User: What is the target?

Expert: It is 6,7-dimethyl-8-ribityllumazine synthase from Rhodococcus erythropolis, an enzyme of riboflavin biosynthesis.

User: Here are the sequences.

Target: MVMSEIQGQRIAFIQATWHRNIVDRARDGFTDAIVELGYPKDTVDFFEVPGAFEIPLHARRLAKTGRYQAIVAAGLVVDGGIYRHDFVATAVIDGLMRVQLDTDVPVFSVVLTPHHFHEHAEHVDYFSTHFVKKGAEAARAVDATVKSLKALPTS

Starting minibinder, 67 residues: SPFESFRVIADEPEQIKIFLRVLVKYAKGKLSNDKIRKIGYANTRFNFPEDSDDAKELFAYLDKLLQ

Folding the sequences together gives this model.
Amino acid sequence: MVMSEIQGQRIAFIQATWHRNIVDRARDGFTDAIVELGYPKDTVDFFEVPGAFEIPLHARRLAKTGRYQAIVAAGLVVDGGIYRHDFVATAVIDGLMRVQLDTDVPVFSVVLTPHHFHEHAEHVDYFSTHFVKKGAEAARAVDATVKSLKALPTS
Amino acid sequence: SPFESFRVIADEPEQIKIFLRVLVKYAKGKLSNDKIRKIGYANTRFNFPEDSDDAKELFAYLDKLLQ
Repeated sequence: MVMSEIQGQRIAFIQATWHRNIVDRARDGFTDAIVELGYPKDTVDFFEVPGAFEIPLHARRLAKTGRYQAIVAAGLVVDGGIYRHDFVATAVIDGLMRVQLDTDVPVFSVVLTPHHFHEHAEHVDYFSTHFVKKGAEAARAVDATVKSLKALPTS
Repeated sequence: SPFESFRVIADEPEQIKIFLRVLVKYAKGKLSNDKIRKIGYANTRFNFPEDSDDAKELFAYLDKLLQ
């Protein structure tokens, strides 16, 4: 087993509970993949928020604790609320970018806005499998970024 | 580097276009266009094969945003 160079640092995984049965699959995919990459499972803290708009505030608060080397944000943004999904997704990405700029903690967005979701709302199996894959992709992105940042000069 | 580590996981080019607009909003005037391009291209390549039509569209989109 290859020892990870990442030690003593935690990861925050924030998820919206809107469409929980699908978004939880991203958490599953992330968790399985991050463990396969050598991170102890208990170094990941999980946080739930009601919807995607709540994610940036929580990400900011968690980043400011100093406990996290990475923050993953997961959600599903689709038409079906008061706002169009592109406006919601833009606001969330904008807020997350601000968090990273203000705190220097790397942020990873798995806030997806699939165009065809309304037509397939009852096909949970498809989107559930898709979100497992996207969670795993986020884990690989976290690992690559943490390794890249640790390789930077300290002066 | 506060911009270089931000990663968007996406499966449609429109999702990356949202990120690219936000990236330019925050980074223009603070980073060189070359650095902004490097960050945007990296997020594009993470999600789409570099030689794909989707990646090429996104590269061109970012170049237009930067003038």

Where is the site?

Expert: It covers the target's strand from Val107 to Val111 and the neighbouring helices, including the stretch from Asp86 to Leu101. Below, residues numbered above 67 are the target's, and the rest are the binder's. Every structure and binding effect here is computed, not measured. Each mutant is built on and compared with the reference, the best design so far.

User: Take S1L/I18M. Ser1 has no steady contact, while helical Ile18 rests against Ala89, Thr90 and Ile93. Is this mutant a predicted improvement or a regression?

Expert: A regression. Leu1 only grazes Leu149 and Leu152, and Met18 touches Asp86 and Ala89 but leaves Thr90 and Ile93. That lost packing may matter, though the two replacements are tested together.

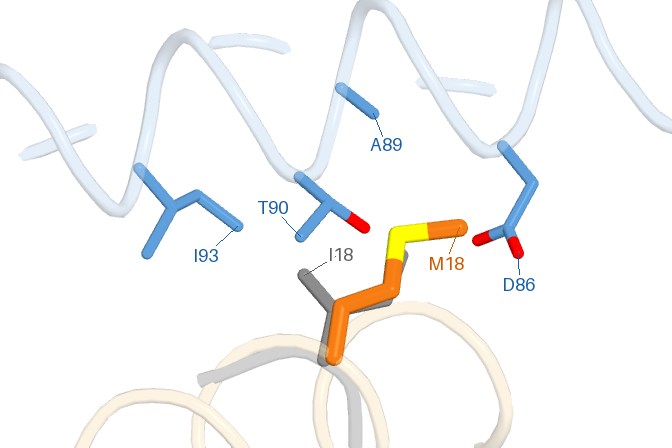
I18M beside Asp86, Ala89, Thr90 and Ile93, with the old side chain gray, the new one orange and target residues blue. In every panel, a dashed line is a polar contact in that particular model; the text goes by what most predictions agree on, which may be fewer bonds.

User: The backbone of loop residue Ala10 hydrogen-bonds to Lys134. Could A10E cost the binder some grip?

Expert: No, the predicted grip stays about as before. Glu10 meets Val111 and bonds to Thr113, and Ile9 gains backbone pairing with Val111. But the Lys134 bond goes and Asp11 loses packing, so gains and losses may cancel.

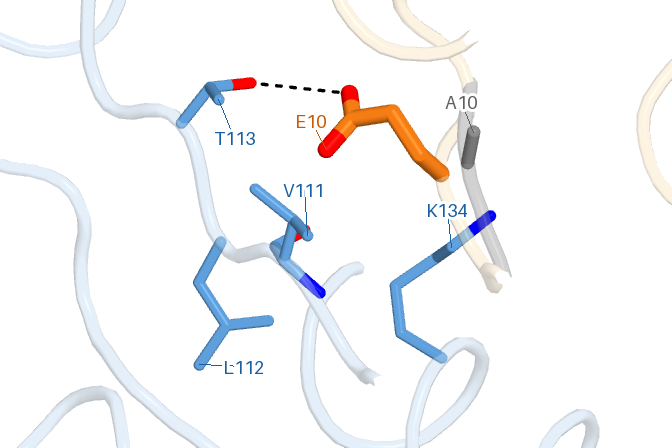
A10E with Val111, Leu112, Thr113 and Lys134.

User: Leu23, in the first helix, just brushes Met97. Claim: L23D and the reference bind about equally. True or false?

Expert: False; the mutant is predicted to bind far worse, and no reliable placement emerges. So light a contact hardly explains that. Perhaps leucine supports the binder's own fold, where a charge would be costly to bury.

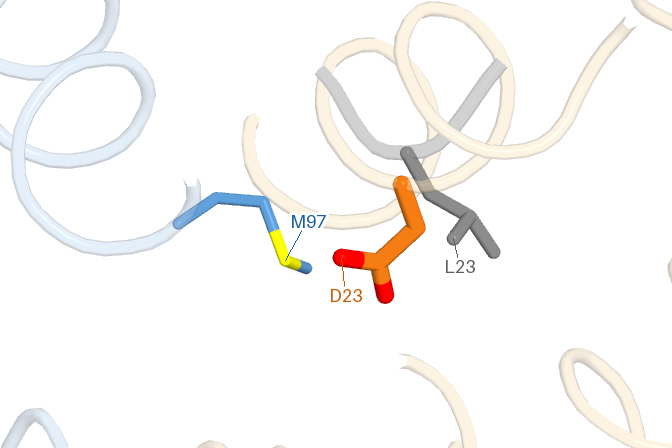
L23D near Met97.

User: Loop residue Ser5 hydrogen-bonds to Gln100. Does S5E hurt binding?

Expert: No, predicted binding is essentially unchanged. Glu5 lies against Pro106 and Thr145 instead, suggesting that the serine's bond is replaceable.

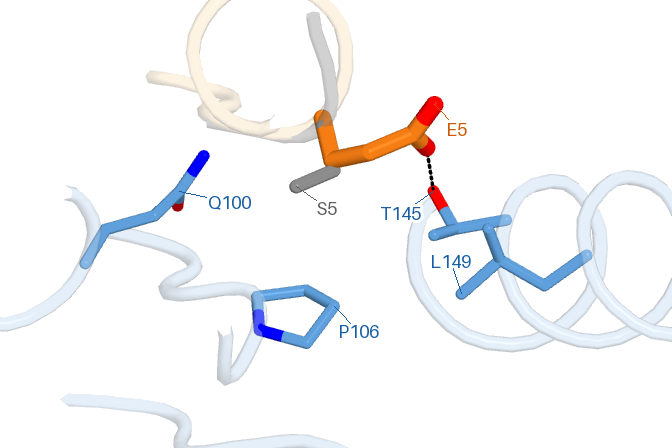
S5E among Gln100, Pro106, Thr145 and Leu149.

User: What about I18M alone, at that contact with Ala89, Thr90 and Ile93? Improvement or regression?

Expert: A predicted regression, so this replacement is costly even without S1L. Met18 again trades Thr90 and Ile93 for Asp86. Branched isoleucine probably fits this helix face better than flexible methionine.

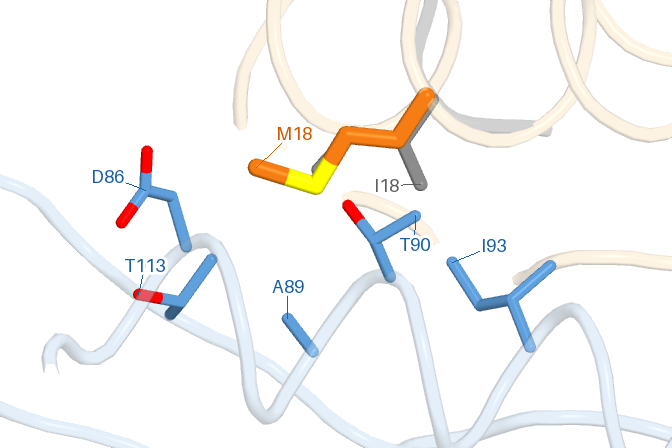
I18M with Asp86, Ala89, Thr90 and Ile93.

User: In the binder's strand, Phe6 contacts Leu96, Met97, Gln100 and Val107. Ile9 pairs with Ser109 and touches Val110, Lys134, Glu137 and Ala138. Could F6I/I9W cost some grip?

Expert: Yes, the modelled grip loosens. Ile6 loses Leu96 and Val107, while Trp9 leaves Val110, reaches Ala141 and bonds to Glu137. Arg7 also loses its backbone pairing with Val107. Either replacement might unsettle the strand.

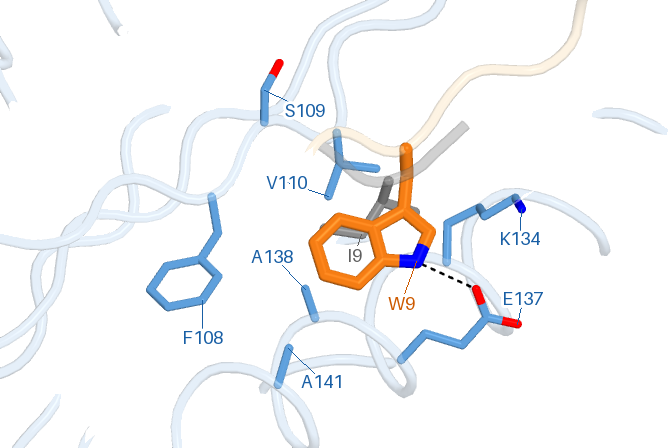
I9W with Ser109, Val110, Lys134, Glu137, Ala138 and Ala141.

User: Loop residue Asp11 bonds to His130 and touches Lys134. Claim: D11F binds about as well as the reference. True or false?

Expert: False; it is predicted to bind better and becomes the reference. Phe11 lies against Phe127 and His130, and Phe46 picks up Glu137. Aromatic packing plausibly outweighs the lost hydrogen bond.

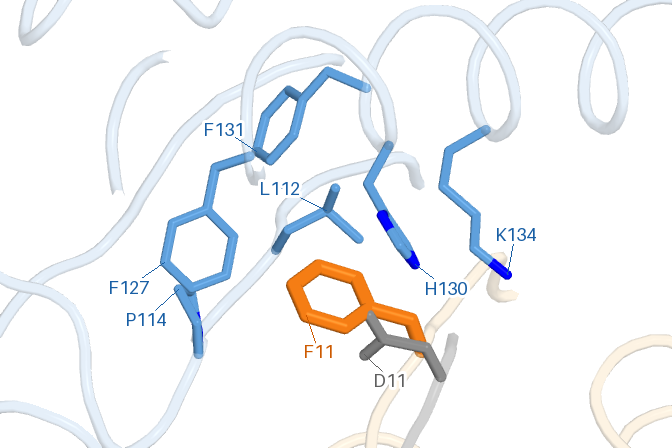
D11F near Phe127, His130, Phe131 and Lys134.

User: With Phe11 in place, Ala10 still bonds to Lys134 through its backbone. Does A10E hurt here?

Expert: Yes, it is predicted to hurt badly. Glu10 keeps that bond and touches Leu112, while Gln15 shifts from Leu112 to Thr113 and Phe3 loses Met97. These changes hardly explain so large a drop. Glutamate was tolerated beside Asp11, so its effect apparently depends on its neighbour.

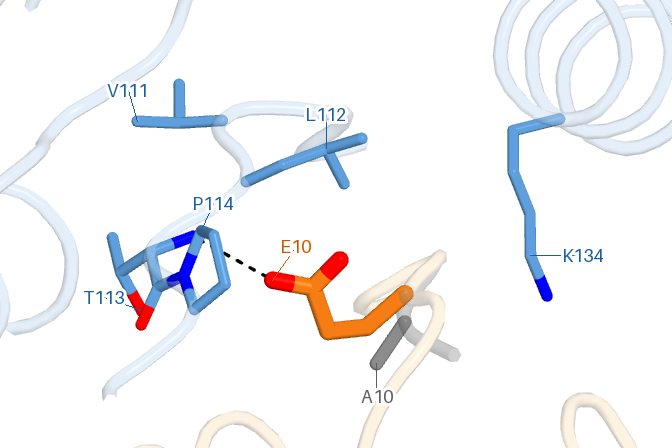
A10E with Val111, Leu112, Thr113 and Lys134.

User: Phe46, in the second helix, sits against Glu137 and Ala141. Is F46V an improvement or a regression?

Expert: A regression, by prediction. Val46 loses Ala141 and only skims Glu137, probably because it is too short to reach that helix well.

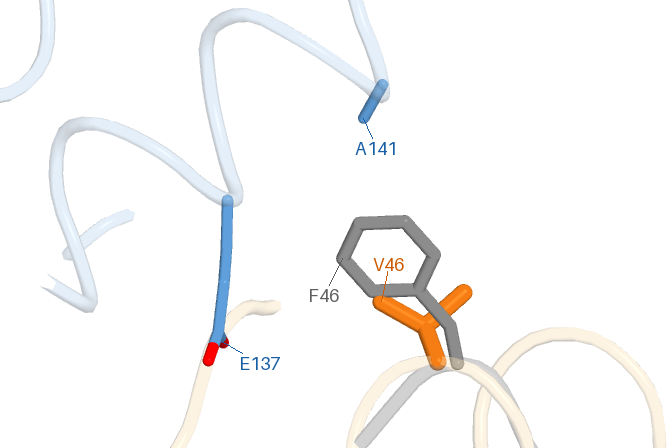
F46V opposite Glu137 and Ala141.

User: Pro2 touches Leu101 and bonds through its backbone to Gln100. Ser5 also bonds to Gln100, and Phe11 meets Phe127 and His130. Could P2N/S5F/F11D cost some grip?

Expert: No, the predicted grip tightens, making this the reference. Asn2 adds hydrogen bonds to Asp104 and the Gln100 backbone, Phe5 covers Thr145 and Leu149, and the restored Asp11 bonds to His130. Since Phe11 outdid aspartate earlier, the gain likely comes from position 2, position 5 or both.

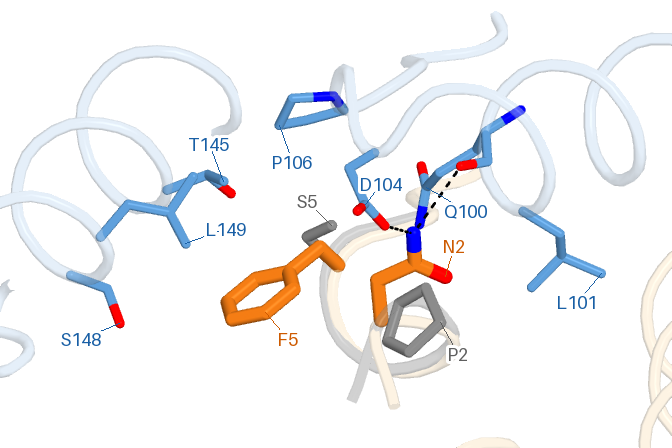
S5F and P2N with Gln100, Leu101, Asp104, Thr145 and Leu149.

User: Loop residue Phe3 leans on Met97 and Leu101. Claim: F3W and the reference bind about equally. True or false?

Expert: False; the mutant is expected to bind worse. Trp3 keeps only Leu101, and Asn2 loses its bond to the Gln100 backbone. The larger ring may fit this hydrophobic patch poorly.

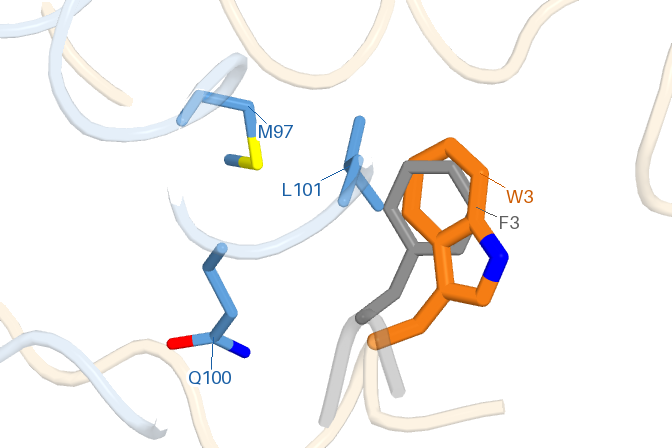
F3W beside Met97, Gln100 and Leu101.

User: Back to Ala10 and its backbone bond to Lys134. Does A10S hurt binding?

Expert: No, it is predicted to help and is carried forward. Ser10 bonds to the Val111 backbone instead, and Ile9 pairs with Val111 too, though it leaves Lys134 and Glu137. Glu10 once brought that pairing without a gain, so serine's small size and its own bond may be what count.

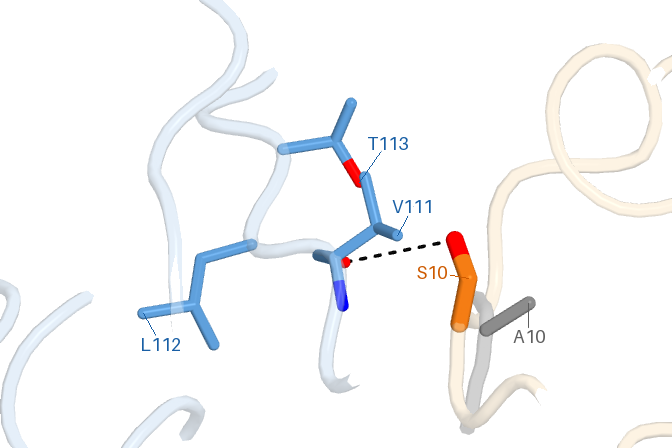
A10S with Val111, Leu112 and Thr113.

User: Loop residue Glu12 touches Thr113, and helical Gln15 touches Val111. Is E12S/Q15I an improvement or a regression?

Expert: A predicted improvement, and the new reference. Ser12 meets Thr113 and His116, Ile15 stays on Val111, Asp11 gains Phe117, and Ile18 gains Asp86. Isoleucine plausibly suits a nonpolar valine, and serine may let the loop settle closer, but neither effect is isolated.

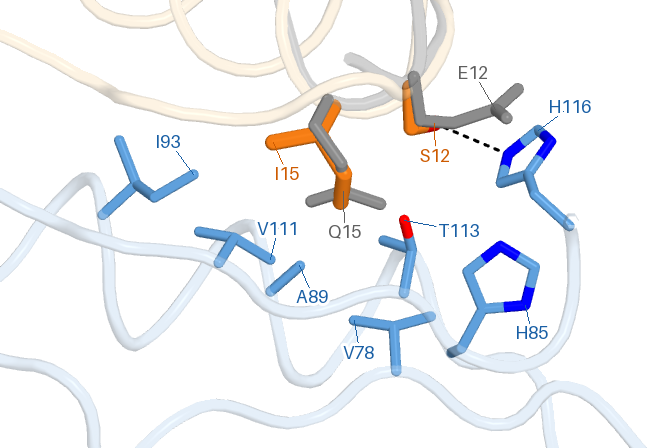
Q15I and E12S with Val111, Thr113 and His116.

User: Asn2 hydrogen-bonds to Gln100 and Asp104. Could N2S cost some grip?

Expert: No, the computed grip holds about steady, and the reference stays. Ser2 keeps only the bond from its backbone to Gln100. The asparagine's extra bonds thus seem to add little, perhaps because water competes for them.

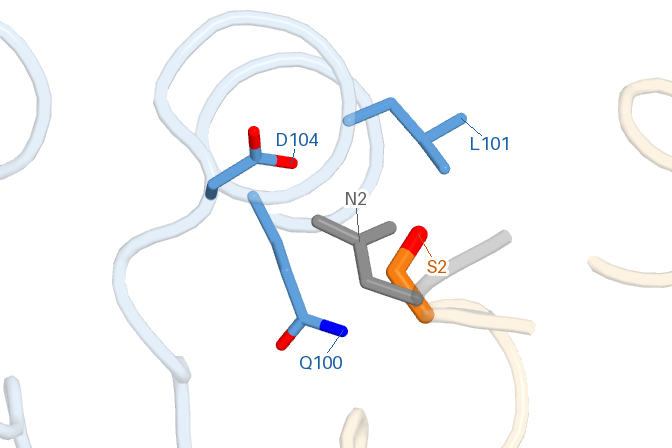
N2S near Gln100, Leu101 and Asp104.

User: Phe6 now contacts Ile93, Leu96, Met97, Gln100 and Val107. Ile15 touches Val111, and Phe46 touches Glu137 and Ala141. Claim: F6L/I15Y/F46W binds about as well as the reference. True or false?

Expert: False; it binds worse in the predictions. Tyr15 adds Val78, Ala89 and Thr113, and Trp46 reaches Arg140 and bonds to the Glu137 backbone. However, Leu6 gives up Ile93 and Leu96, and Ser10 loses its Val111 bond. Those losses may outweigh the gains, though no single replacement can be blamed.

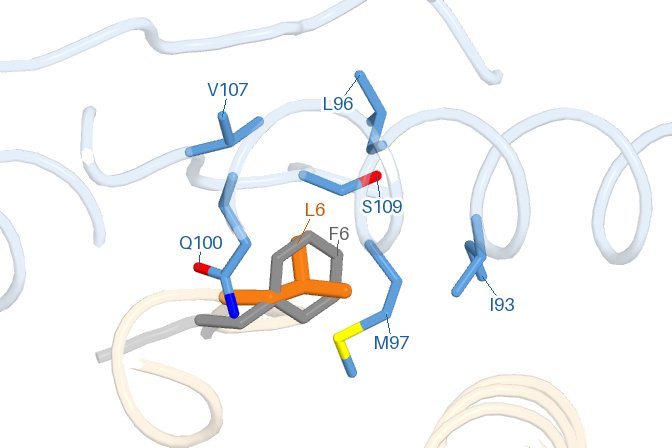
F6L among Ile93, Leu96, Met97, Gln100 and Val107.

User: Asp11 bonds to His130 and touches Phe117 and Lys134. Does D11S hurt binding?

Expert: No, modelled binding is essentially unchanged, so Asp11 stays. Ser11 bonds to Lys134 instead, suggesting that this position needs no negative charge.

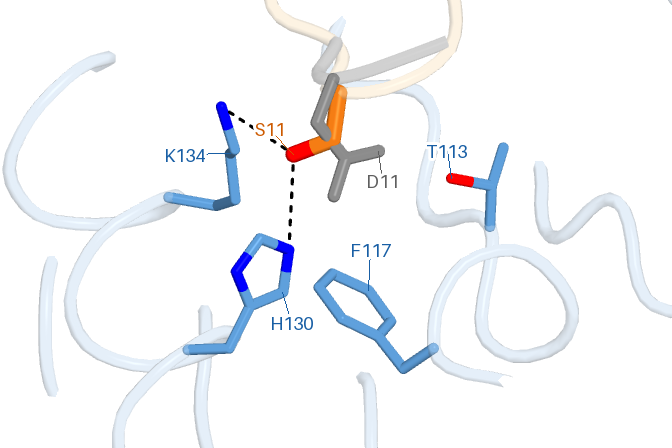
D11S with Phe117, His130 and Lys134.

User: Asn2 bonds to Gln100 and Asp104, Phe6 fills the patch around Leu96, and Ile15 meets Val111. Is N2Q/F6M/I15P an improvement or a regression?

Expert: A predicted regression. Gln2 keeps only its backbone bond to Gln100, Met6 loses Ile93 and Val107, and Pro15 still touches Val111. Arg7 no longer pairs with Val107. Serine showed similar losses at position 2 to be tolerable, so likelier causes are the missing ring or proline straining the helix.

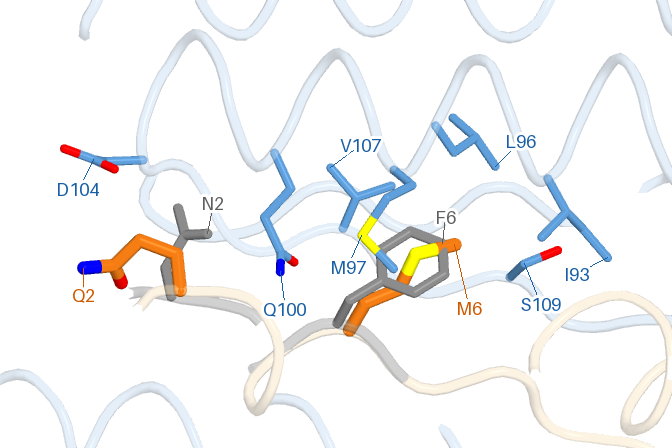
F6M and N2Q with Ile93, Leu96, Met97, Gln100, Asp104 and Val107.

User: Glu14, in the first helix, has no lasting target contact, while Phe46 meets Glu137 and Ala141. Could E14R/F46L cost some grip?

Expert: Yes, the predicted grip loosens sharply, and the mutant has no dependable bound position from which to read contacts. Losing the ring would fit the F46V result, but the charge reversal could also contribute.

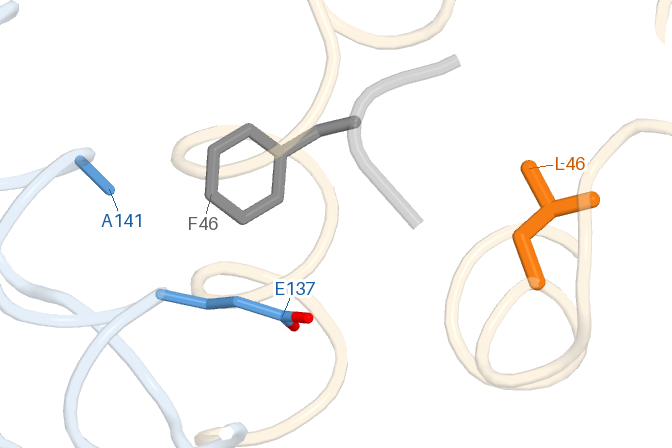
F46L, overlaid on the reference's pose, with Glu137 and Ala141.

User: Which design comes out best overall?

Expert: The one carrying P2N/S5F/A10S/E12S/Q15I. It is predicted to bind far better than the starting design, with a confidently modelled interface.

Its sequence is: SNFEFFRVISDSPEIIKIFLRVLVKYAKGKLSNDKIRKIGYANTRFNFPEDSDDAKELFAYLDKLLQ

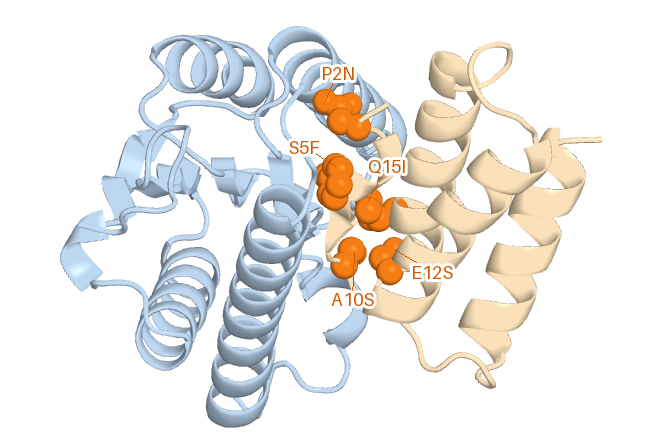
The whole final complex, with the target pale blue, the binder pale orange and side chains that differ from the start as orange spheres.

User: So what does this target want from a binder?

Expert: The predictions favor a strand whose Arg7 and Ile9 pair with the target's backbone at Val107, Ser109 and Val111, followed by a small hydrogen-bonding serine at position 10.

Around that strand they favor well-fitted hydrophobic side chains: Phe3 at Met97 and Leu101, Ile18 at Thr90 and Ile93, and Phe46 at Glu137 and Ala141. Phe6 near Leu96 also looks important, though it is only ever replaced in combination. Phe5, Ser12 and Ile15 likewise belong to successful combinations without being tested singly. Val22, Lys25 and Tyr26 are never varied, but they cover the helix around Asp94, where Lys25 forms a salt bridge.

Positions 2 and 11 are more forgiving: both accept serine, and phenylalanine at 11 helps in an earlier background. The predictions argue against aspartate at 23, glutamate at 10 beside Phe11, tryptophan at 3, methionine at 18 and shrinking Phe46.